The site on the putative N-acetyltransferase YsnE posed a problem of mixed chemistry. Its helices and loops set prolines, aromatic rings and aliphatic side chains beside charges of both signs, and a binder covering such a surface has to shield nonpolar groups from water without stranding polar ones.

Target sequence: MEEALHIKQESPNQPDVMALISDLDAYQASLYPPEARYALDLASLSQPNVLFAVARDQQNKALGCGAIVLNDSYGEVKRLFVSPEARGQGVAQQLIATLETSAYQSGCRTLMLETGPYQPDAIAFYRKQGYGTCGPFGDYPDHPLSVFMSKYLD

Starting 69-residue minibinder: QKNSSKSSDLDDFEEFLEDFEEMLELAYKIFIFLISSPGFTEEKLEKFIEKFIESFIDLVEYYFEDDYQ

All structures, and every verdict on whether a swap helped, hurt or preserved binding, came from computation rather than measurement. Each candidate was made from, and compared with, the best design up to that point, the working design. The starting sequence had no reliably modelled position on the target.

## Candidate 1: p.Leu26Ile

Next to the starting design, the p.Leu26Ile variant was predicted to bind worse. The swap moved a side-chain branch closer to the backbone of the binder's first helix. Neither version docked convincingly, so contacts offered no explanation.

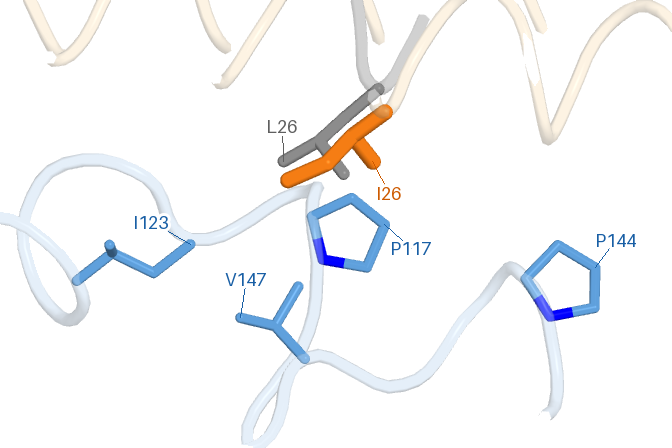
The p.Leu26Ile swap near target Pro117, Ile123, Pro144 and Val147, with the old side chain gray, the new one orange and target residues blue. These views use one predicted model apiece and draw its polar contacts as dashes; the text follows the consensus of the predictions, so the two can differ.

## Candidate 2: p.Glu15Ile

Computationally, the binder carrying p.Glu15Ile compared unfavorably with the starting design. A first-helix carboxylate became a hydrocarbon, but with docking uncertain before and after, the cause remained open.

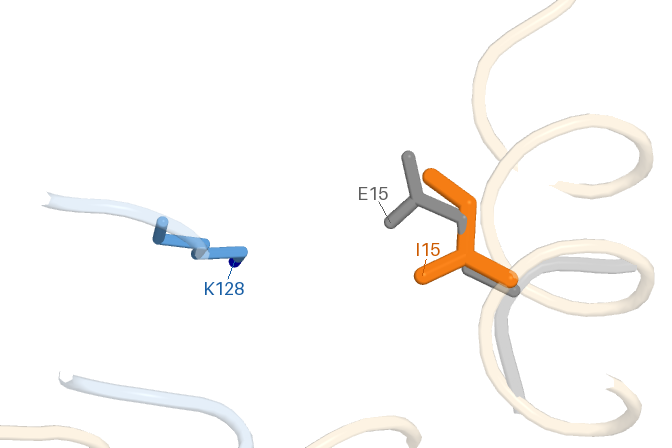
The p.Glu15Ile swap with target Lys128.

## Candidate 3: p.Leu59Lys

The model suggested that p.Leu59Lys lowered affinity. It put a positive charge at a hydrophobic position in the second helix, again without yielding an interpretable interface. The starting sequence remained the working design.

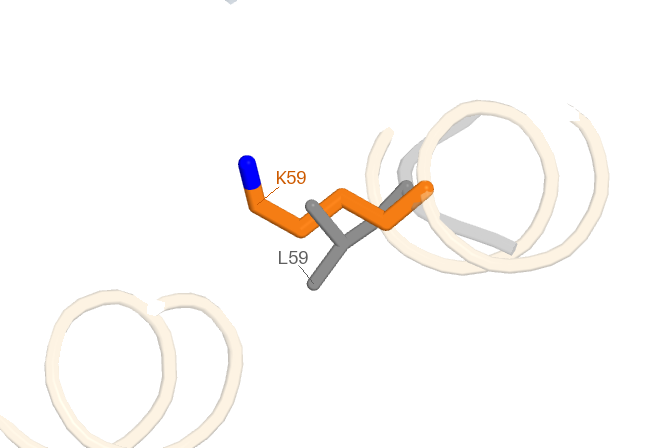
The p.Leu59Lys swap, with the old binder laid onto the new pose and no target residue near enough to draw.

## Candidate 4: p.Met23His

For p.Met23His, the prediction was greatly enhanced binding, and the swap was kept. With methionine at this first-helix position, the binder had found no definite placement. His23 now lay against target Pro120 and hydrogen-bonded to the backbone of target Pro117. An imidazole offers both a flat face and a hydrogen-bond donor, a combination methionine lacks, which plausibly fixed the helix in place.

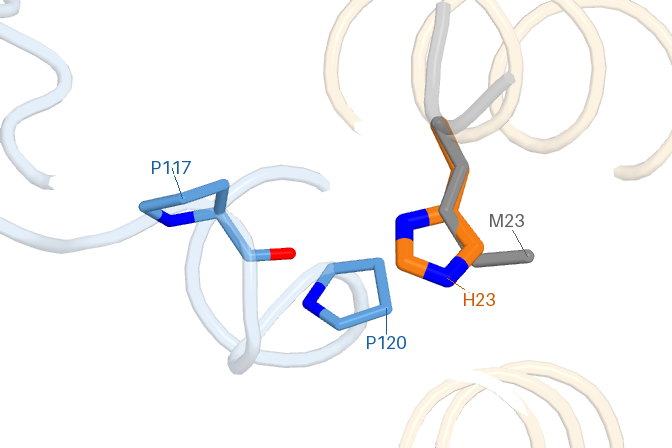
The p.Met23His swap with target Pro117 and Pro120.

## Candidate 5: p.Leu26Gln

Introducing p.Leu26Gln weakened predicted binding. Glutamine touched target Pro117 and Val147 just as leucine had, although binder Lys51 lost its packing against target Leu31. An amide is a poor partner for these nonpolar side chains. Since isoleucine had also fared worse, albeit in an undocked design, leucine's shape may have mattered along with its hydrophobicity.

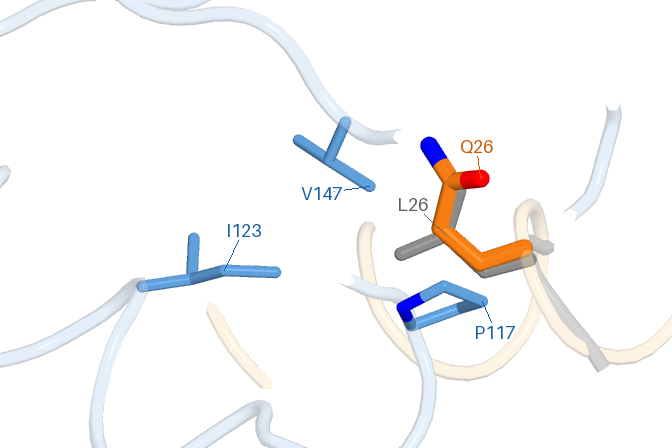
The p.Leu26Gln swap with target Pro117, Ile123 and Val147.

## Candidate 6: p.Glu22Gln

With p.Glu22Gln, the modelled interaction was reinforced, and this became the working design. In the first helix, Glu22 had formed a salt bridge with target Arg127, whereas Gln22 hydrogen-bonded to both Arg127 and Thr133. An amide can donate as well as accept hydrogen bonds and costs less to desolvate, which may have outweighed the lost charge pair.

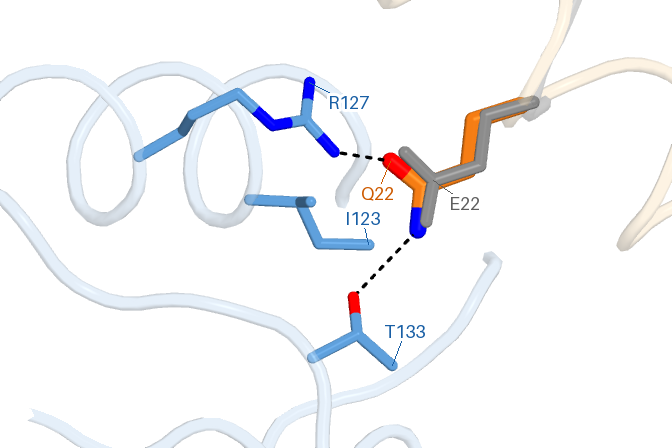
The p.Glu22Gln swap with target Ile123, Arg127 and Thr133.

## Candidate 7: p.Tyr63Gln

Against the working design, the p.Tyr63Gln variant was expected to bind less well. Tyr63, in the second helix, had rested on target Ala124 and Lys128, while glutamine made no lasting contact. Binder Asp66 gained a salt bridge to Lys128, and binder Tyr68 reached target Ala92 and Asp121, but these apparently did not make up for the ring.

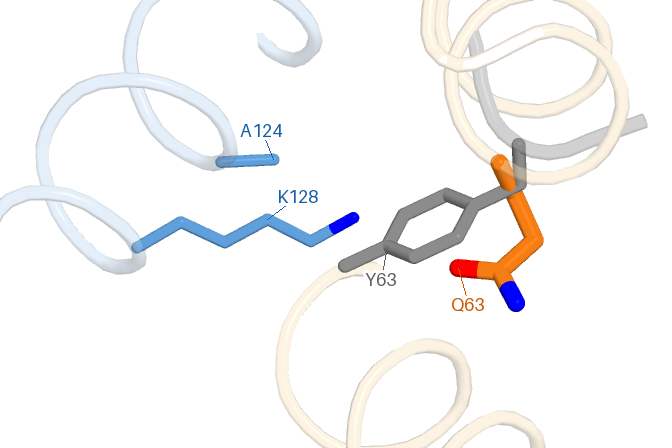
The p.Tyr63Gln swap with target Ala124 and Lys128.

## Candidate 8: p.Lys51Glu

In the calculations, the binder carrying p.Lys51Glu compared very poorly with the working design. From the second helix, Lys51 had packed against target Leu31 and Tyr118 and hydrogen-bonded to the Leu31 backbone. With glutamate, the complex no longer had a dependable arrangement. A shorter side chain unable to donate to a backbone carbonyl probably could do neither of lysine's jobs.

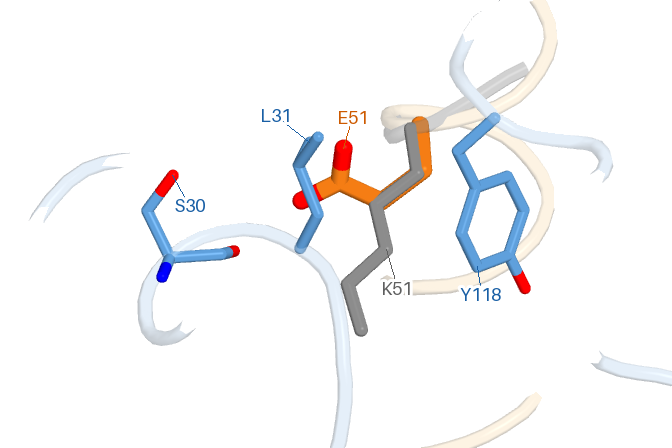
The p.Lys51Glu swap with target Ser30, Leu31 and Tyr118.

## Candidate 9: p.Phe33Trp

The model indicated that p.Phe33Trp raised affinity, and the swap was carried forward. Phe33, in the first helix, had touched only target Pro144, while tryptophan extended across His143, Pro144 and Leu145. The broader indole presumably buried more of this target loop.

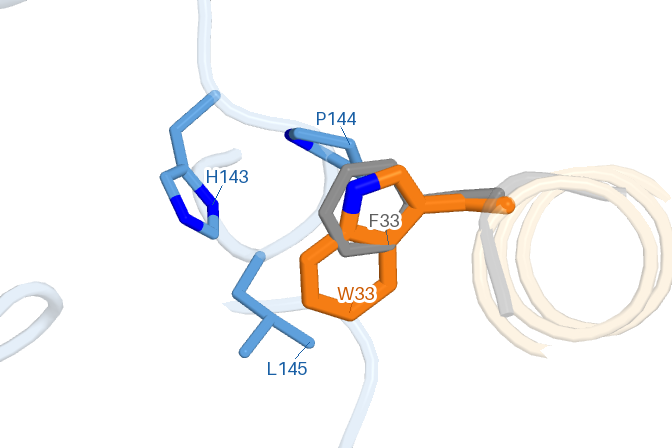
The p.Phe33Trp swap with target His143, Pro144 and Leu145.

## Candidate 10: p.Asp19Pro

The predicted effect of p.Asp19Pro was sharply reduced binding. Asp19 had leaned on target Ala124 and paired with Arg127, and proline did neither. Binder Glu15, Tyr62 and Tyr63 also lost their hold on target Lys128. Proline lacks the backbone NH that a helix relies on, so distortion of the first helix may have spread the damage.

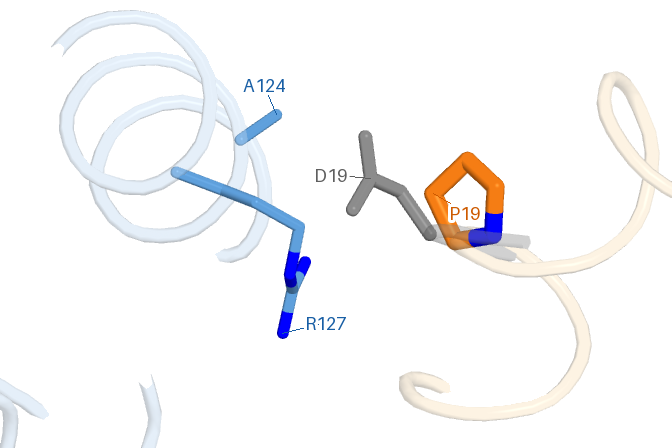
The p.Asp19Pro swap with target Ala124 and Arg127.

## Candidate 11: p.Ser55Glu

Placing p.Ser55Glu in the second helix greatly weakened computed binding. Ser55 had nestled against target Tyr118 and Pro120, and with glutamate the binder could no longer be placed with confidence. The space was probably too tight for a longer side chain, particularly a charged one.

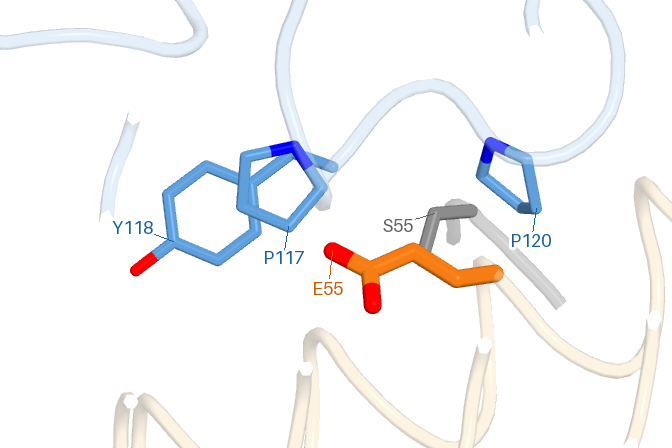
The p.Ser55Glu swap with target Pro117, Tyr118 and Pro120.

## Candidate 12: p.Glu15Ile

When p.Glu15Ile was tried again, now in a docked design, the modelled interaction was severely undermined. Glu15 had formed a salt bridge with target Lys128, whereas isoleucine found no stable partner, and binder Ile30 lost contact with target Tyr118. The charge pair likely helped anchor the first helix, though it could not account for the earlier result without a defined complex.

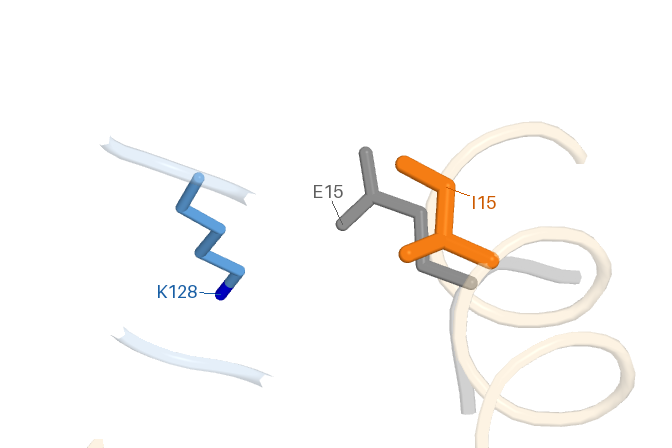
The p.Glu15Ile swap in the later design, with target Lys128.

## Candidate 13: p.Phe20Leu

Next to the working design, the p.Phe20Leu variant was predicted to bind about equally well. Neither side chain at this first-helix position consistently touched the target, which probably explained the indifference. Phe20 was retained.

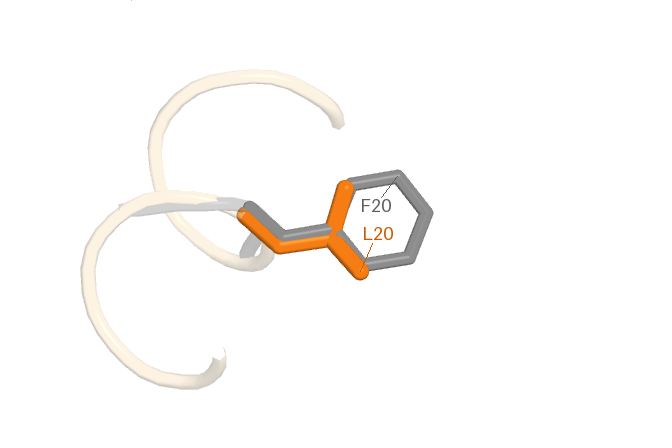
The p.Phe20Leu swap, with no target residue close enough to draw.

## Candidate 14: p.Ser55Val

Computationally, the binder carrying p.Ser55Val fell far behind the working design. Valine still touched target Tyr118 and Pro120, but its surroundings shifted. Binder Phe48 left Tyr118, binder Lys51 moved its backbone hydrogen bond from target Leu31 to Ser30, and binder Asp58 drew away from the like charge of target Asp121. With both glutamate and valine faring badly, the simplest inference was that extra bulk here displaced the second helix.

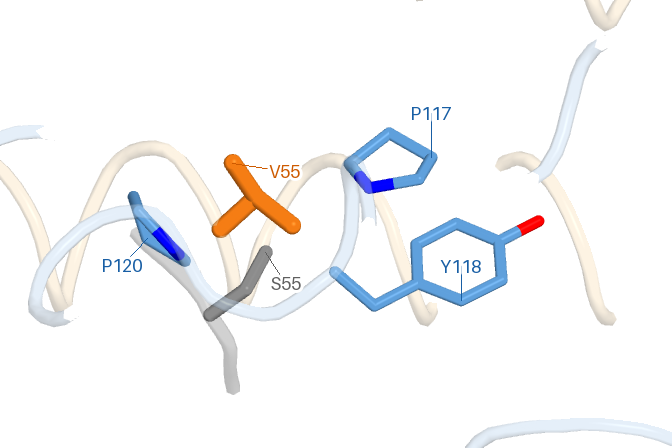
The p.Ser55Val swap with target Pro117, Tyr118 and Pro120.

## Candidate 15: p.Asp58Asn

According to the model, p.Asp58Asn left affinity higher than before, and it joined the working design. Asp58, in the second helix, had pressed against target Asp121, bringing negative charges together. Asparagine kept the contact with nearly the same shape and no charge, so relief of repulsion was the likely benefit.

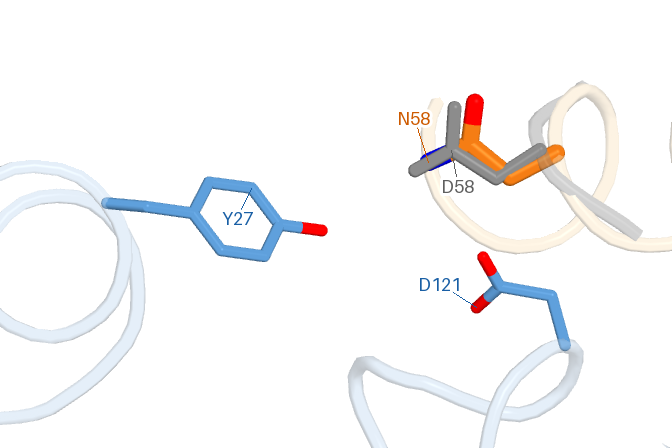
The p.Asp58Asn swap with target Tyr27 and Asp121.

## Candidate 16: p.Phe48His

For p.Phe48His, the computed verdict was enhanced binding, and the swap was adopted. Phe48, in the second helix, had simply packed against target Tyr118. Histidine preserved that packing and added a hydrogen bond to the same residue, apparently suiting a tyrosine's aromatic and polar character alike.

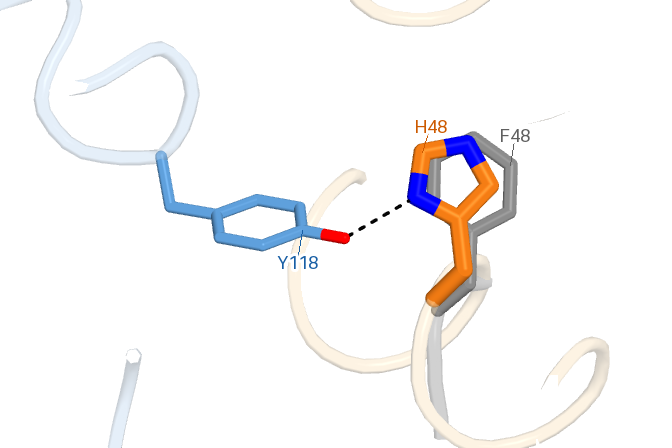
The p.Phe48His swap with target Tyr118.

## Candidate 17: p.Tyr68Phe

Making p.Tyr68Phe left predicted binding essentially unchanged. In the binder's terminal loop, neither ring held a persistent target contact, so the hydroxyl seemed to contribute little. Tyr68 stayed.

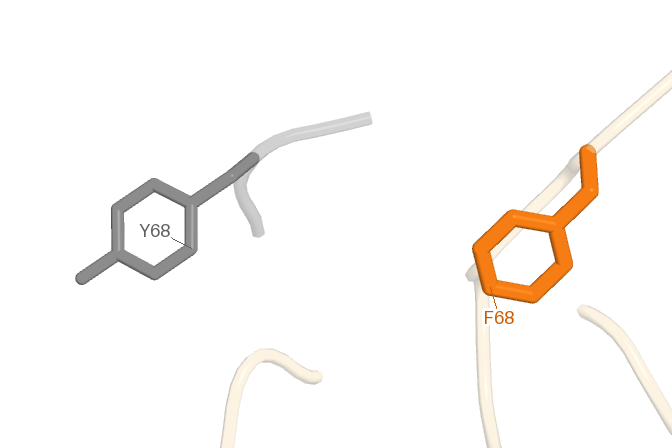
The p.Tyr68Phe swap, with the old binder laid onto the new pose and no target residue within drawing range.

## What the target favored

The best design overall was candidate 16, carrying p.Glu22Gln/p.Met23His/p.Phe33Trp/p.Phe48His/p.Asp58Asn. It had a confidently modelled interface and was predicted to bind far better than the start.

Final sequence: QKNSSKSSDLDDFEEFLEDFEQHLELAYKIFIWLISSPGFTEEKLEKHIEKFIESFINLVEYYFEDDYQ

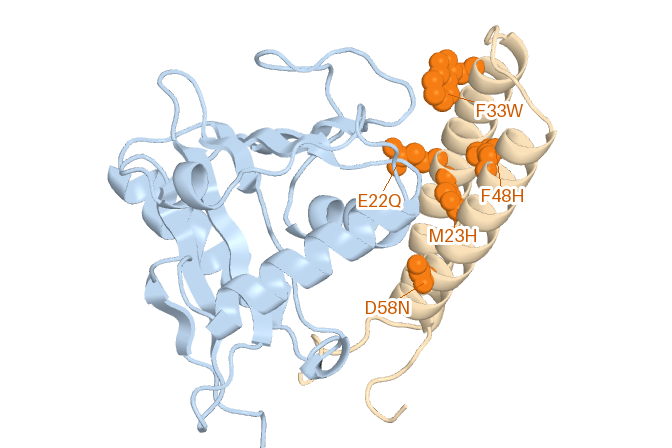
The whole final complex, with the target pale blue, the binder pale orange and side chains that differ from the start as orange spheres.

The predictions favored a compact center around target Pro117, Tyr118 and Pro120. Binder Leu26, Ile30 and Leu59 supplied aliphatic packing there, position 55 needed to stay small, and Lys51 reached target Leu31 with a long chain ending in a hydrogen-bond donor. Histidine suited binder positions 23 and 48, although the final model retained only the packing of His23 and not its hydrogen bond.

Toward the edges, the predictions favored a broad ring at binder position 33 against target His143 to Leu145, and a tyrosine at 63 over target Ala124 and Lys128. In the final model Tyr63 also hydrogen-bonded to target Arg127, and binder Tyr62, never varied, covered the same target helix. Acids suited binder positions 15 and 19, facing Lys128 and Arg127, while neutral amides did better at 22 and 58, though neither remained among the final model's steady contacts.

The things to avoid, by these predictions, were extra bulk at binder position 55, an acid at 51 or beside target Asp121, proline at 19, and giving up Glu15, Leu26 or the ring of Tyr63.